# Editing a minibinder against a sunflower protein

The target is a putative mitochondrial transcription termination factor from Helianthus annuus, or possibly one domain of it.

Target sequence: MRFLQDVGFSVVESRRVCGRFPAIFGYGIENNLRPKYFYLVRDMKRDGREEVNKFPQYFGFSLEKRIKVRHLHLKMRNVDREVPLNRMLLWSDQRFYKKWK

Starting minibinder: MKSKKEQKELLIDAYEAVRDENPEDVFDVAAEIAAAVAKSIGDEEIKLKIAYLKKIRSKHPHISKSLRSELKSVLKILIKKVENQ

Folding the sequences together gives this model.
């Protein structure tokens, strides 16, 4: 996938990400993948390559309904940089909001 | 490659998300987690079941109660299989 290489992934890394999350091929680059990757790097201030290699399913979550909502909730509690993406995004609302009231 | 403990954690998280959330928000992620684990443990029957569910998902923007229930069942089976590895 050229998008991943354009943002700094190697060919090998790109293949591994796509193999672990093939649904990525169904998402538009400019209207979906790029905004999500920029939010991860710019707003969440994370190492985008490292985080996506750990949890490629990140791209499967809604930017507006899930990623932003959960990120801002954690930011208000000053824990946003520390919480792994799988807990931030895959945990149910009940489990997530109970853990970080 | 994730460890068996990490695979089980992801499967449990995915199962709870599919059970408790709006399925349109989490189904694709949960299905891909299930597919990756099924591939890792070499369970061809579960791999084919997941591929079938993903095919149905791709044809419909709305996720039926039946499709949701089938994915939950697959996730539950995979959790037990990973525990028994």
């Amino acid at each position: 996938m050229r998008f991943l290489q354009d943002v700094g992934f190697s060919v090998v890394e790109s293949r591994r990400v796509c193999g672990r999350f093939p649904a990525i091929f169904g998402y538009g680059i400019e209207n979906n993948l790029r905004p999500k990757y920029f939010y991860l790097v710019r707003d969440m201030k994370r190492d985008g390559r490292e985080e996506v290699n750990k949890f490629p399913q990140y791209f499967g979550f809604s930017l507006e309904k899930r990623i932003k909502v959960r990120h801002l909730h954690l930011k208000m509690r000053n824990v946003d940089r520390e919480v792994p993406l799988n807990r931030m995004l895959l945990w149910s609302d009940q489990r997530f909001y109970k853990k970080w009231k | 490659m994730k460890s068996k403990k990490e695979q089980k954690e992801l499967l449990i998280d995915a199962y709870e998300a599919v059970r408790d959330e709006n399925p349109e928000d989490v189904f694709d992620v949960a299905a891909e987690i299930a597919a990756a684990v099924a591939k890792s443990i070499g369970d061809e029957e579960i791999k084919l079941k997941i591929a079938y569910l993903k095919k149905i998902r791709s044809k419909h923007p709305h996720i039926s109660k039946s499709l949701r229930s089938e994915l939950k069942s697959v996730l539950k089976i995979l959790i037990k299989k990973v525990e028994n590895q």

Every structure and every effect on binding here is a computer prediction, not a measurement.

## 1. E21M

The binder's loop residue Glu21 forms a salt bridge with the target's Arg66, rests against Ser92 and Asp93, and hydrogen-bonds to the Asp93 backbone. True or false: E21M would boost predicted affinity?

False; it goes down. Met21 still lies against Arg66 and Ser92 but makes neither polar contact, which probably costs more than is saved by removing a negative charge beside Asp93. The starting design remains the incumbent, the best so far.

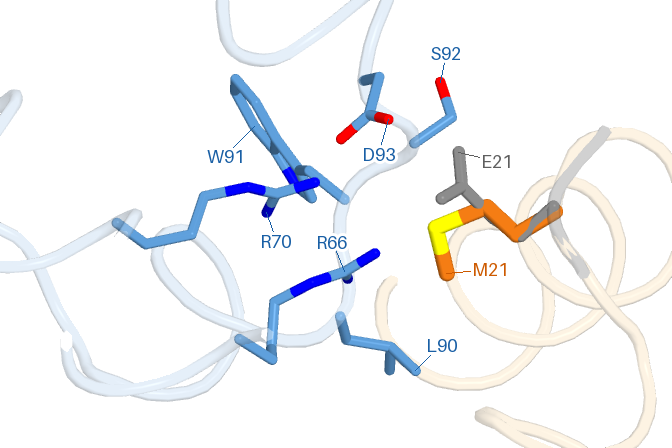
E21M near the target's Arg66, Ser92 and Asp93, with the old side chain gray, the new one orange and target residues blue. Only one of the repeated predictions is pictured each time, with dashes for its possible hydrogen bonds; the text counts only contacts that most of the models share.

## 2. D13N

Asp13, on the binder's first helix, touches the target's Leu90 and Trp91, hydrogen-bonds to Trp91 and pairs with the charge of Arg95. Is predicted binding impaired by D13N?

Yes, impaired. Asn13 keeps the packing and hydrogen-bonds to both Trp91 and Arg95, while the binder's Leu10 picks up the target's Phe55. The salt bridge is gone, though, and so small a side chain probably offers little in its place. Asp13 stays.

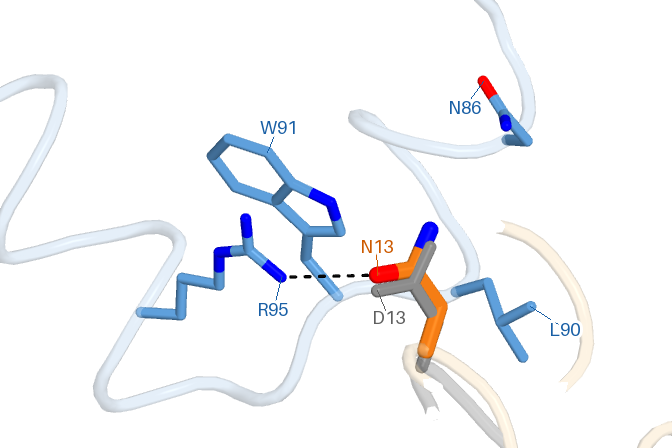
D13N with the target's Leu90, Trp91 and Arg95.

## 3. L10T + D28Y + V29H

The binder's Leu10 leans on the target's Asn86. On the second helix, Asp28 has no lasting contact, while Val29 nestles against the target's Gln57, Gly60 and Phe61. Would ordering L10T + D28Y + V29H give me a better binder, as predicted?

No, a much worse one, with no reliable placement on the target. A larger, polar histidine may fit poorly in valine's spot, but the three edits cannot be separated. All are dropped.

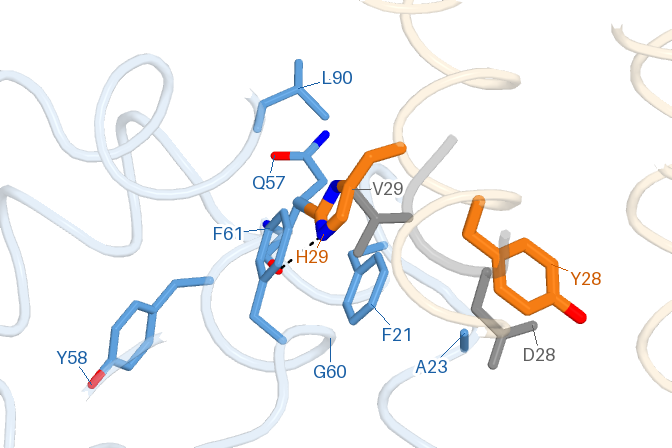
V29H and D28Y near the target's Gln57, Gly60 and Phe61.

## 4. L10D + D25E + A31V

Besides Leu10 on the target's Asn86, this variant changes two residues of the binder's second helix: Asp25, which grazes the target's Phe61 and Lys65, and Ala31, which has no regular partner. Is modelled binding enhanced by L10D + D25E + A31V?

No, diminished. Asp10 only brushes Asn86 and Leu90, Glu25 skims Lys65 and Arg66, and Val31 stays clear. The binder's Glu21 gains a salt bridge to the target's Arg70, but its Lys2 loses a hydrogen bond to the target's Lys54 backbone. Looser contact at position 10 may contribute. The incumbent stands.

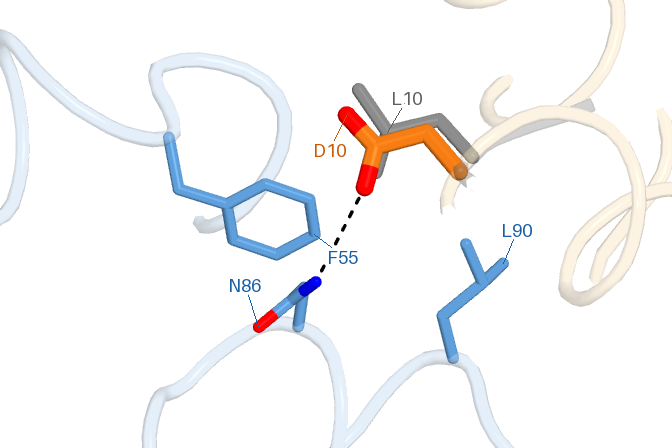
L10D beside the target's Phe55, Asn86 and Leu90.

## 5. G42K

Gly42 sits in a binder loop, without steady contact with the target. What is the best estimate: does G42K strengthen, weaken or preserve binding?

Preserves it, by this estimate. Lys42 finds no partner either, so its charge presumably goes unfelt. The edit is not kept.

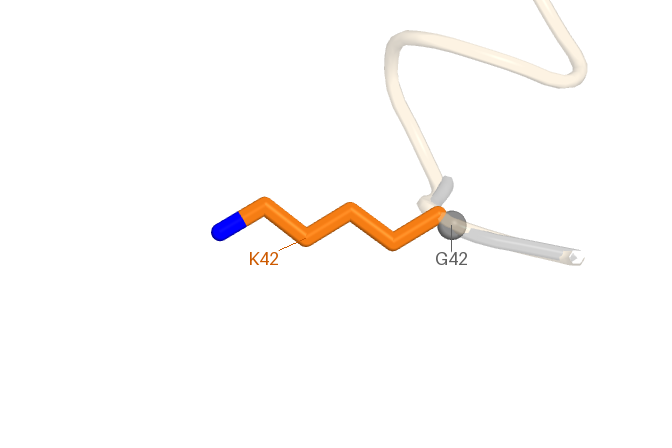
G42K, with no target residue near enough to draw.

## 6. L10N + D13Y + K72L

The binder's Leu10 rests on the target's Asn86, and Asp13 engages Leu90, Trp91 and Arg95. Lys72, on the binder's fourth helix, lies outside the interface. True or false: L10N + D13Y + K72L would raise computed affinity?

True, and by a lot. Asn10 hydrogen-bonds to Asn86 and touches Leu90. Tyr13 gives up the aspartate's salt bridge and hydrogen bond but lies against Leu90, Trp91 and Arg95, while Leu72 makes no contact.

A broad aromatic ring plausibly suits this patch, where it can cover leucine, tryptophan and the long arm of an arginine, and amides such as Asn10 and Asn86 make natural partners. No edit is tested alone, so the credit is shared. All three enter the new incumbent.

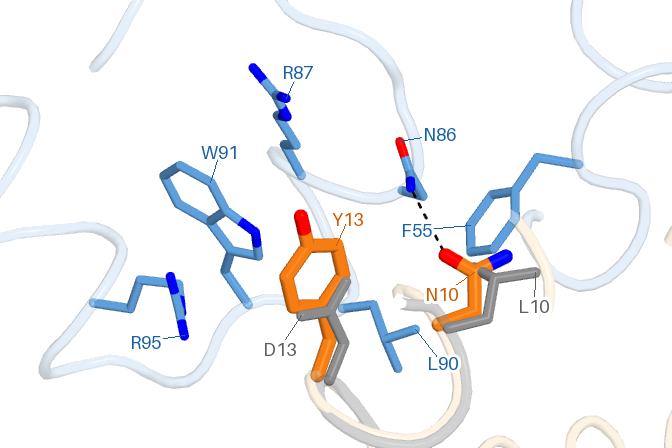
D13Y and L10N with the target's Asn86, Leu90, Trp91 and Arg95.

## 7. S69N

Ser69, on the binder's fourth helix, has no stable contact with the target. Does S69N impair binding in the model?

No, it's preserved. Asn69 is also out of reach, which likely explains the indifference. The incumbent keeps serine.

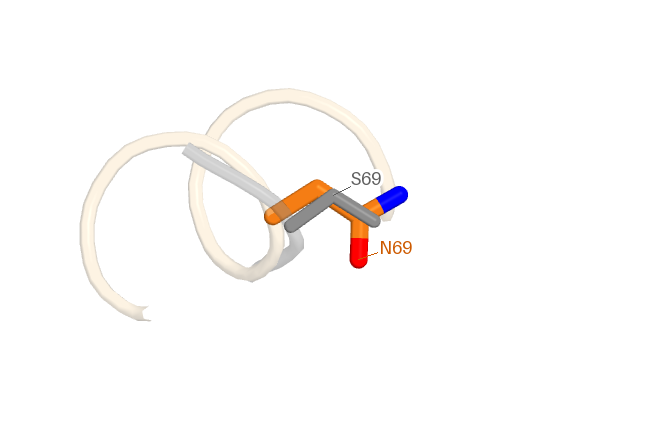
S69N, too far from the target for any of its residues to appear.

## 8. D20E

Asp20, on the binder's first helix, just grazes the target's Gln94. Should I expect a better binder if I order D20E?

No, an equivalent one is predicted. The longer Glu20 hydrogen-bonds to the target's Ser92, but a bond at the rim may be worth little more than the bonds to water it replaces. Asp20 stays.

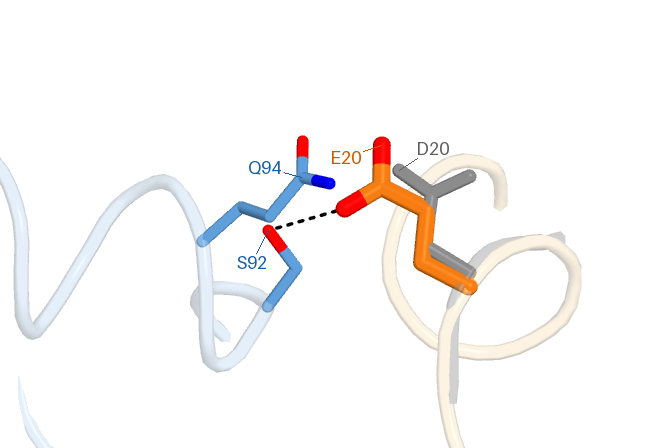
D20E near the target's Ser92 and Gln94.

## 9. P23N

Pro23, in the loop between the binder's first two helices, makes no sustained target contact. Is predicted binding enhanced by P23N?

Yes, enhanced. Asn23 itself only brushes the target's Arg66, but the binder's Ala14 now settles on Leu90 and its Ala17 on Ser92, while Glu21 slips off Ser92. Removing a rigid proline may let the loop relax and the first helix sit closer. P23N joins the incumbent.

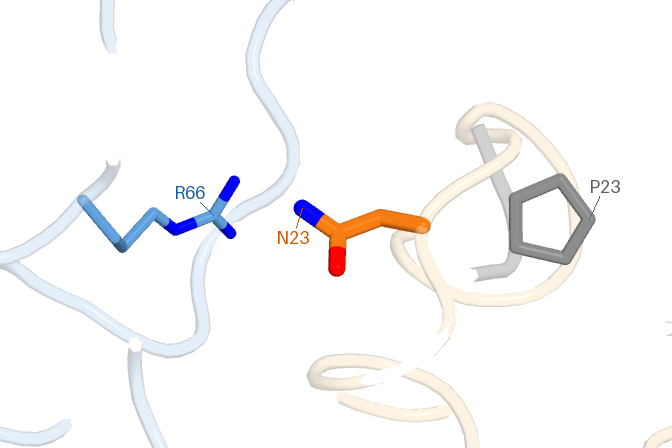
P23N beside the target's Arg66.

## 10. Y13L + A17K + K39V

The binder's Tyr13 covers the target's Leu90, Trp91 and Arg95, Ala17 sits on Ser92, and Lys39, on the second helix, skims Gly19. Is Y13L + A17K + K39V estimated to strengthen, weaken or preserve binding?

It weakens it sharply, by this estimate, leaving no trustworthy bound arrangement. Losing the ring could matter, as could forcing a long, positive lysine into alanine's space near several target arginines. Neither explanation is isolated, and nothing carries forward.

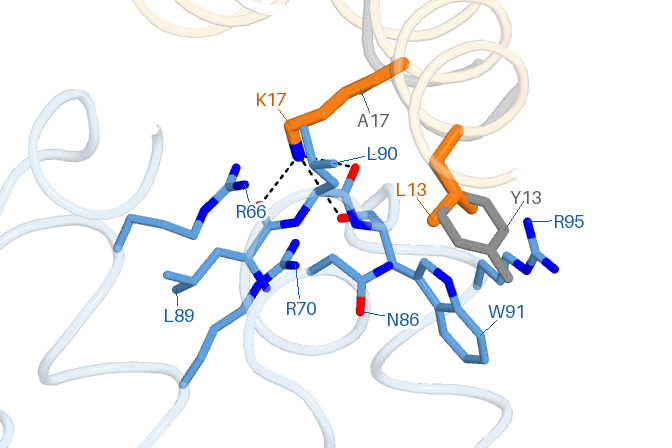
A17K and Y13L among the target's Arg66, Arg70, Leu90, Trp91 and Arg95.

## 11. N10E + E32L + I33M

The binder's Asn10 hydrogen-bonds to the target's Asn86 and touches Leu90. On its second helix, Glu32 lies against the target's Phe21 and Ala23, and Ile33 against Gln57 and Leu90. True or false: N10E + E32L + I33M would lift predicted affinity?

False; it falls. Glu10 holds on to Asn86 but leaves Leu90, Leu32 keeps only Phe21, and Met33 retains isoleucine's partners. Tyr13 also comes away from Arg95. These small losses may add up, and the incumbent is unchanged.

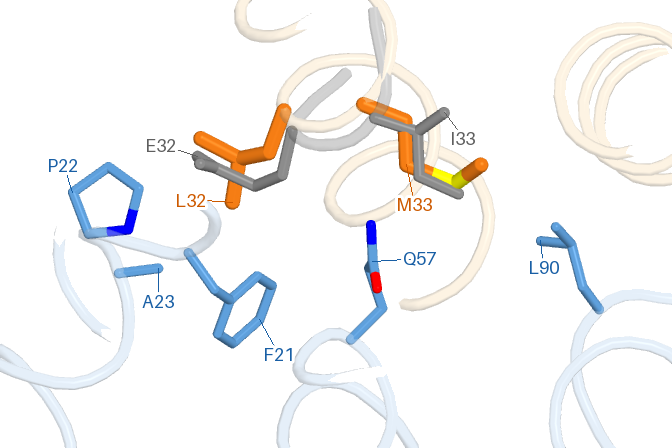
E32L and I33M with the target's Phe21, Ala23, Gln57 and Leu90.

## 12. Y13D + D25I + V29L

The binder's Tyr13 lies over the target's Leu90, Trp91 and Arg95. Asp25 lightly touches Gly60, Phe61 and Ser62, and Val29 fits against Gln57, Gly60 and Phe61. Is computed binding impaired by Y13D + D25I + V29L?

Yes, severely, and the model cannot place the binder with confidence. The starting design docks with Asp13, so that reversal seems an incomplete explanation; changes at positions 25 and 29 may also disturb the second helix's fit. The variant is set aside.

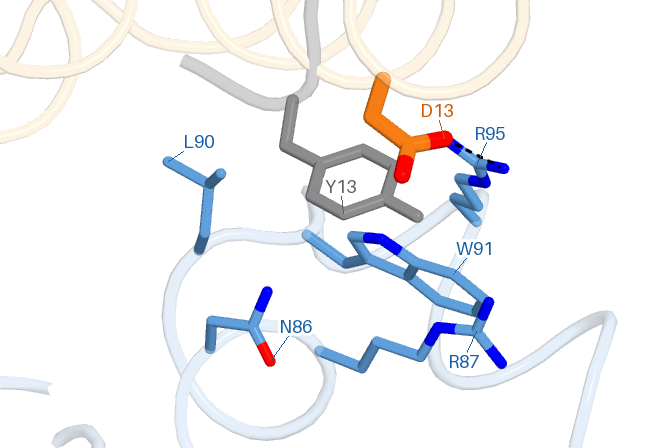
Y13D with the target's Leu90, Trp91 and Arg95.

## 13. E21N + V29H + E32F

The binder's Glu21 links to the target's Arg66 and Asp93 backbone, Val29 meets Gln57, Gly60 and Phe61, and Glu32 meets the target's Phe21 and Ala23. Would ordering E21N + V29H + E32F get me a better predicted binder?

No, a far worse one, with no dependable docking. Both variants carrying His29 end this way, which hints at a tight space there, though the bulky Phe32 or the shorter Asn21 could contribute. None is kept.

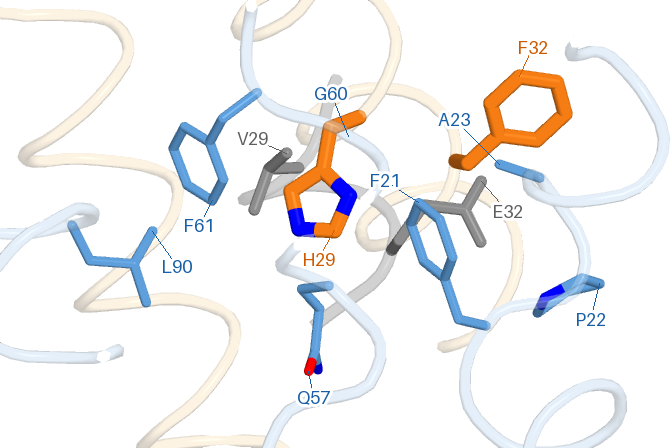
V29H and E32F near the target's Phe21, Ala23, Gln57, Gly60 and Phe61.

## 14. E21D

The binder's Glu21 bridges to the target's Arg66 and hydrogen-bonds to the backbone of Asp93, close to that residue's like charge. Does the model find binding enhanced by E21D?

No, essentially unaltered. The shorter Asp21 loses the salt bridge but keeps the backbone bond and tucks against Ser92 and Asp93. Since methionine loses both and fares worse, the hydrogen bond may be the more important link. Glu21 stays.

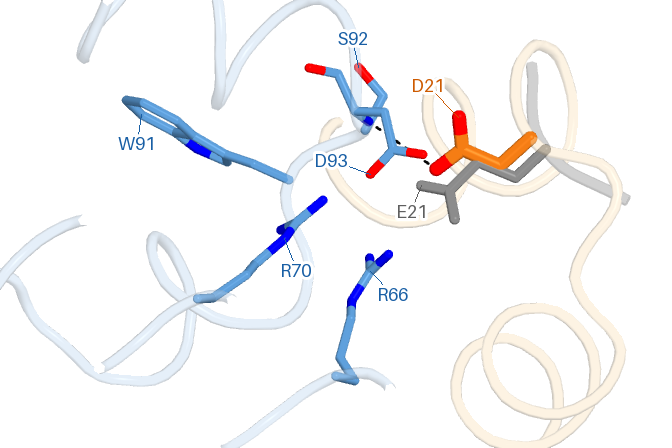
E21D beside the target's Arg66, Ser92 and Asp93.

## 15. A36Q

Ala36, on the binder's second helix, only just reaches the target's Arg20. On a best estimate, does A36Q strengthen, weaken or preserve binding?

Preserves it, by this estimate. Gln36 makes fuller contact with Arg20, but leaning on a flexible surface side chain probably earns little. The incumbent keeps alanine.

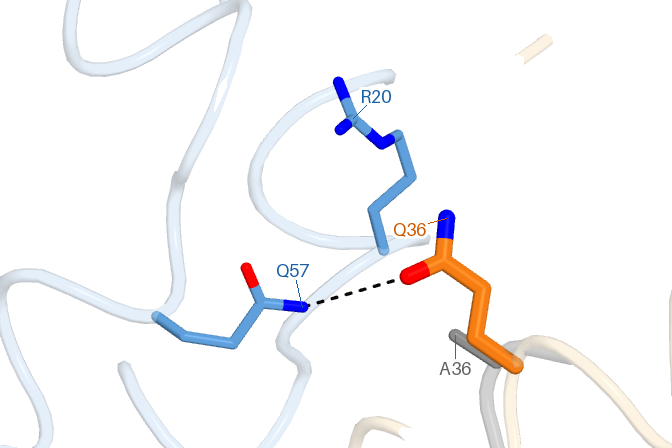
A36Q near the target's Arg20 and Gln57.

## 16. E16H + E21A + A36L

Glu16, on the binder's first helix, forms a salt bridge with the target's Arg95. Glu21 holds Arg66 and the Asp93 backbone, and Ala36 grazes Arg20. True or false: E16H + E21A + A36L would increase modelled affinity?

False; it drops steeply. His16 merely brushes Ser92, Ala21 loses touch with the target, and Leu36 rests on Arg20. The binder's Ala14 and Ala17 lift off Leu90 and Ser92, although its Asp25 gains contact with Phe61 and a hydrogen bond to the Ser62 backbone. Removing both polar anchors together probably loosens the first helix. The incumbent stands.

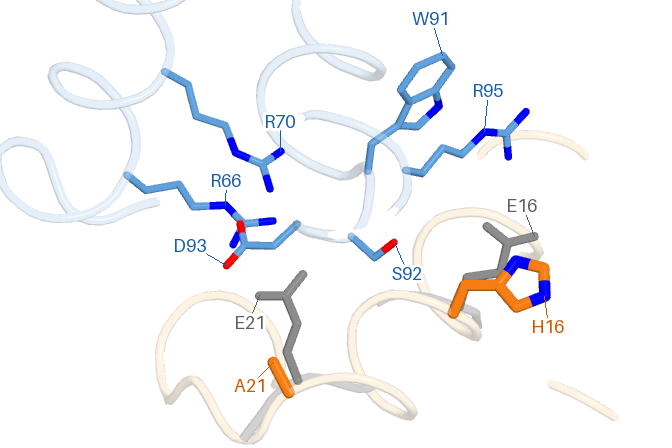
E21A and E16H with the target's Arg66, Ser92, Asp93 and Arg95.

## 17. K2S + E21Q + A36G

Lys2, in the binder's opening loop, touches the target's similarly charged Arg20 and Lys54 and hydrogen-bonds to the Lys54 backbone. Glu21 holds Arg66 and Asp93, and Ala36 skims Arg20. Is predicted binding impaired by K2S + E21Q + A36G?

No, it's preserved. Ser2 and Gly36 make no steady contact, while Gln21 rests against Ser92 and Asp93 and hydrogen-bonds to the latter. The binder's Asp25 again engages Phe61 and the Ser62 backbone. Those contacts, with less like-charge repulsion, may offset the losses. The edits are not adopted.

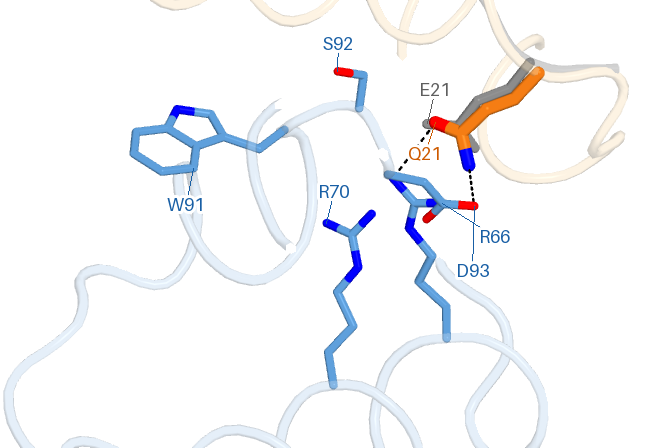
E21Q near the target's Arg66, Ser92 and Asp93.

## What the target wants

The best design overall is variant 9, carrying L10N + D13Y + P23N + K72L. Its interface is confidently modelled, and its predicted binding is far better than that of the starting design.

Final sequence: MKSKKEQKENLIYAYEAVRDENNEDVFDVAAEIAAAVAKSIGDEEIKLKIAYLKKIRSKHPHISKSLRSELLSVLKILIKKVENQ

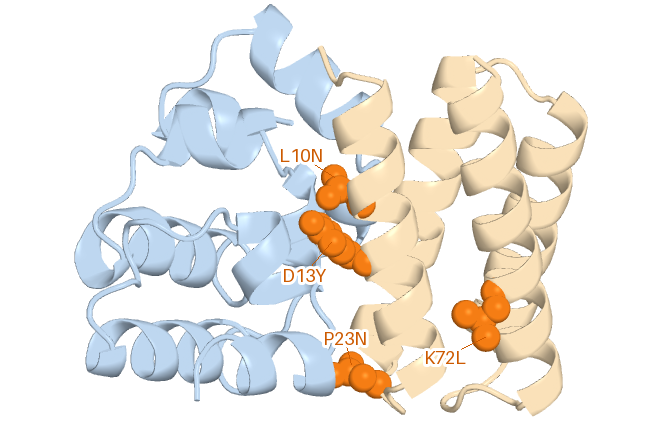
The final complex, with the target pale blue, the binder pale orange and side chains that differ from the start as orange spheres.

On the binder's first helix, the predictions favor an amide at position 10 facing the target's Asn86, together with tyrosine at 13 over Leu90, Trp91 and Arg95. Small alanines at 14 and 17 sit close to Leu90 and Ser92, and Glu16 supplies a salt bridge to Arg95, though none of these three is tested alone.

In the following loop, the predictions favor a side chain at 21 that can hydrogen-bond to the target's Asp93. Glutamate and aspartate both serve, as does glutamine alongside other edits. Asparagine is preferred to proline at 23.

On the second helix, the favored design keeps compact, hydrophobic Val29 against the target's Gln57, Gly60 and Phe61, Ile33 against Gln57 and Leu90, and Glu32 against Phe21 and Ala23.

The predictions argue against methionine at 21 and, on evidence from combined edits only, against larger residues at 29, acids at 10, giving up Tyr13 or removing Glu16 and Glu21 together. The single edits tried at the rim (20 and 36) or away from the interface (42 and 69) make little predicted difference.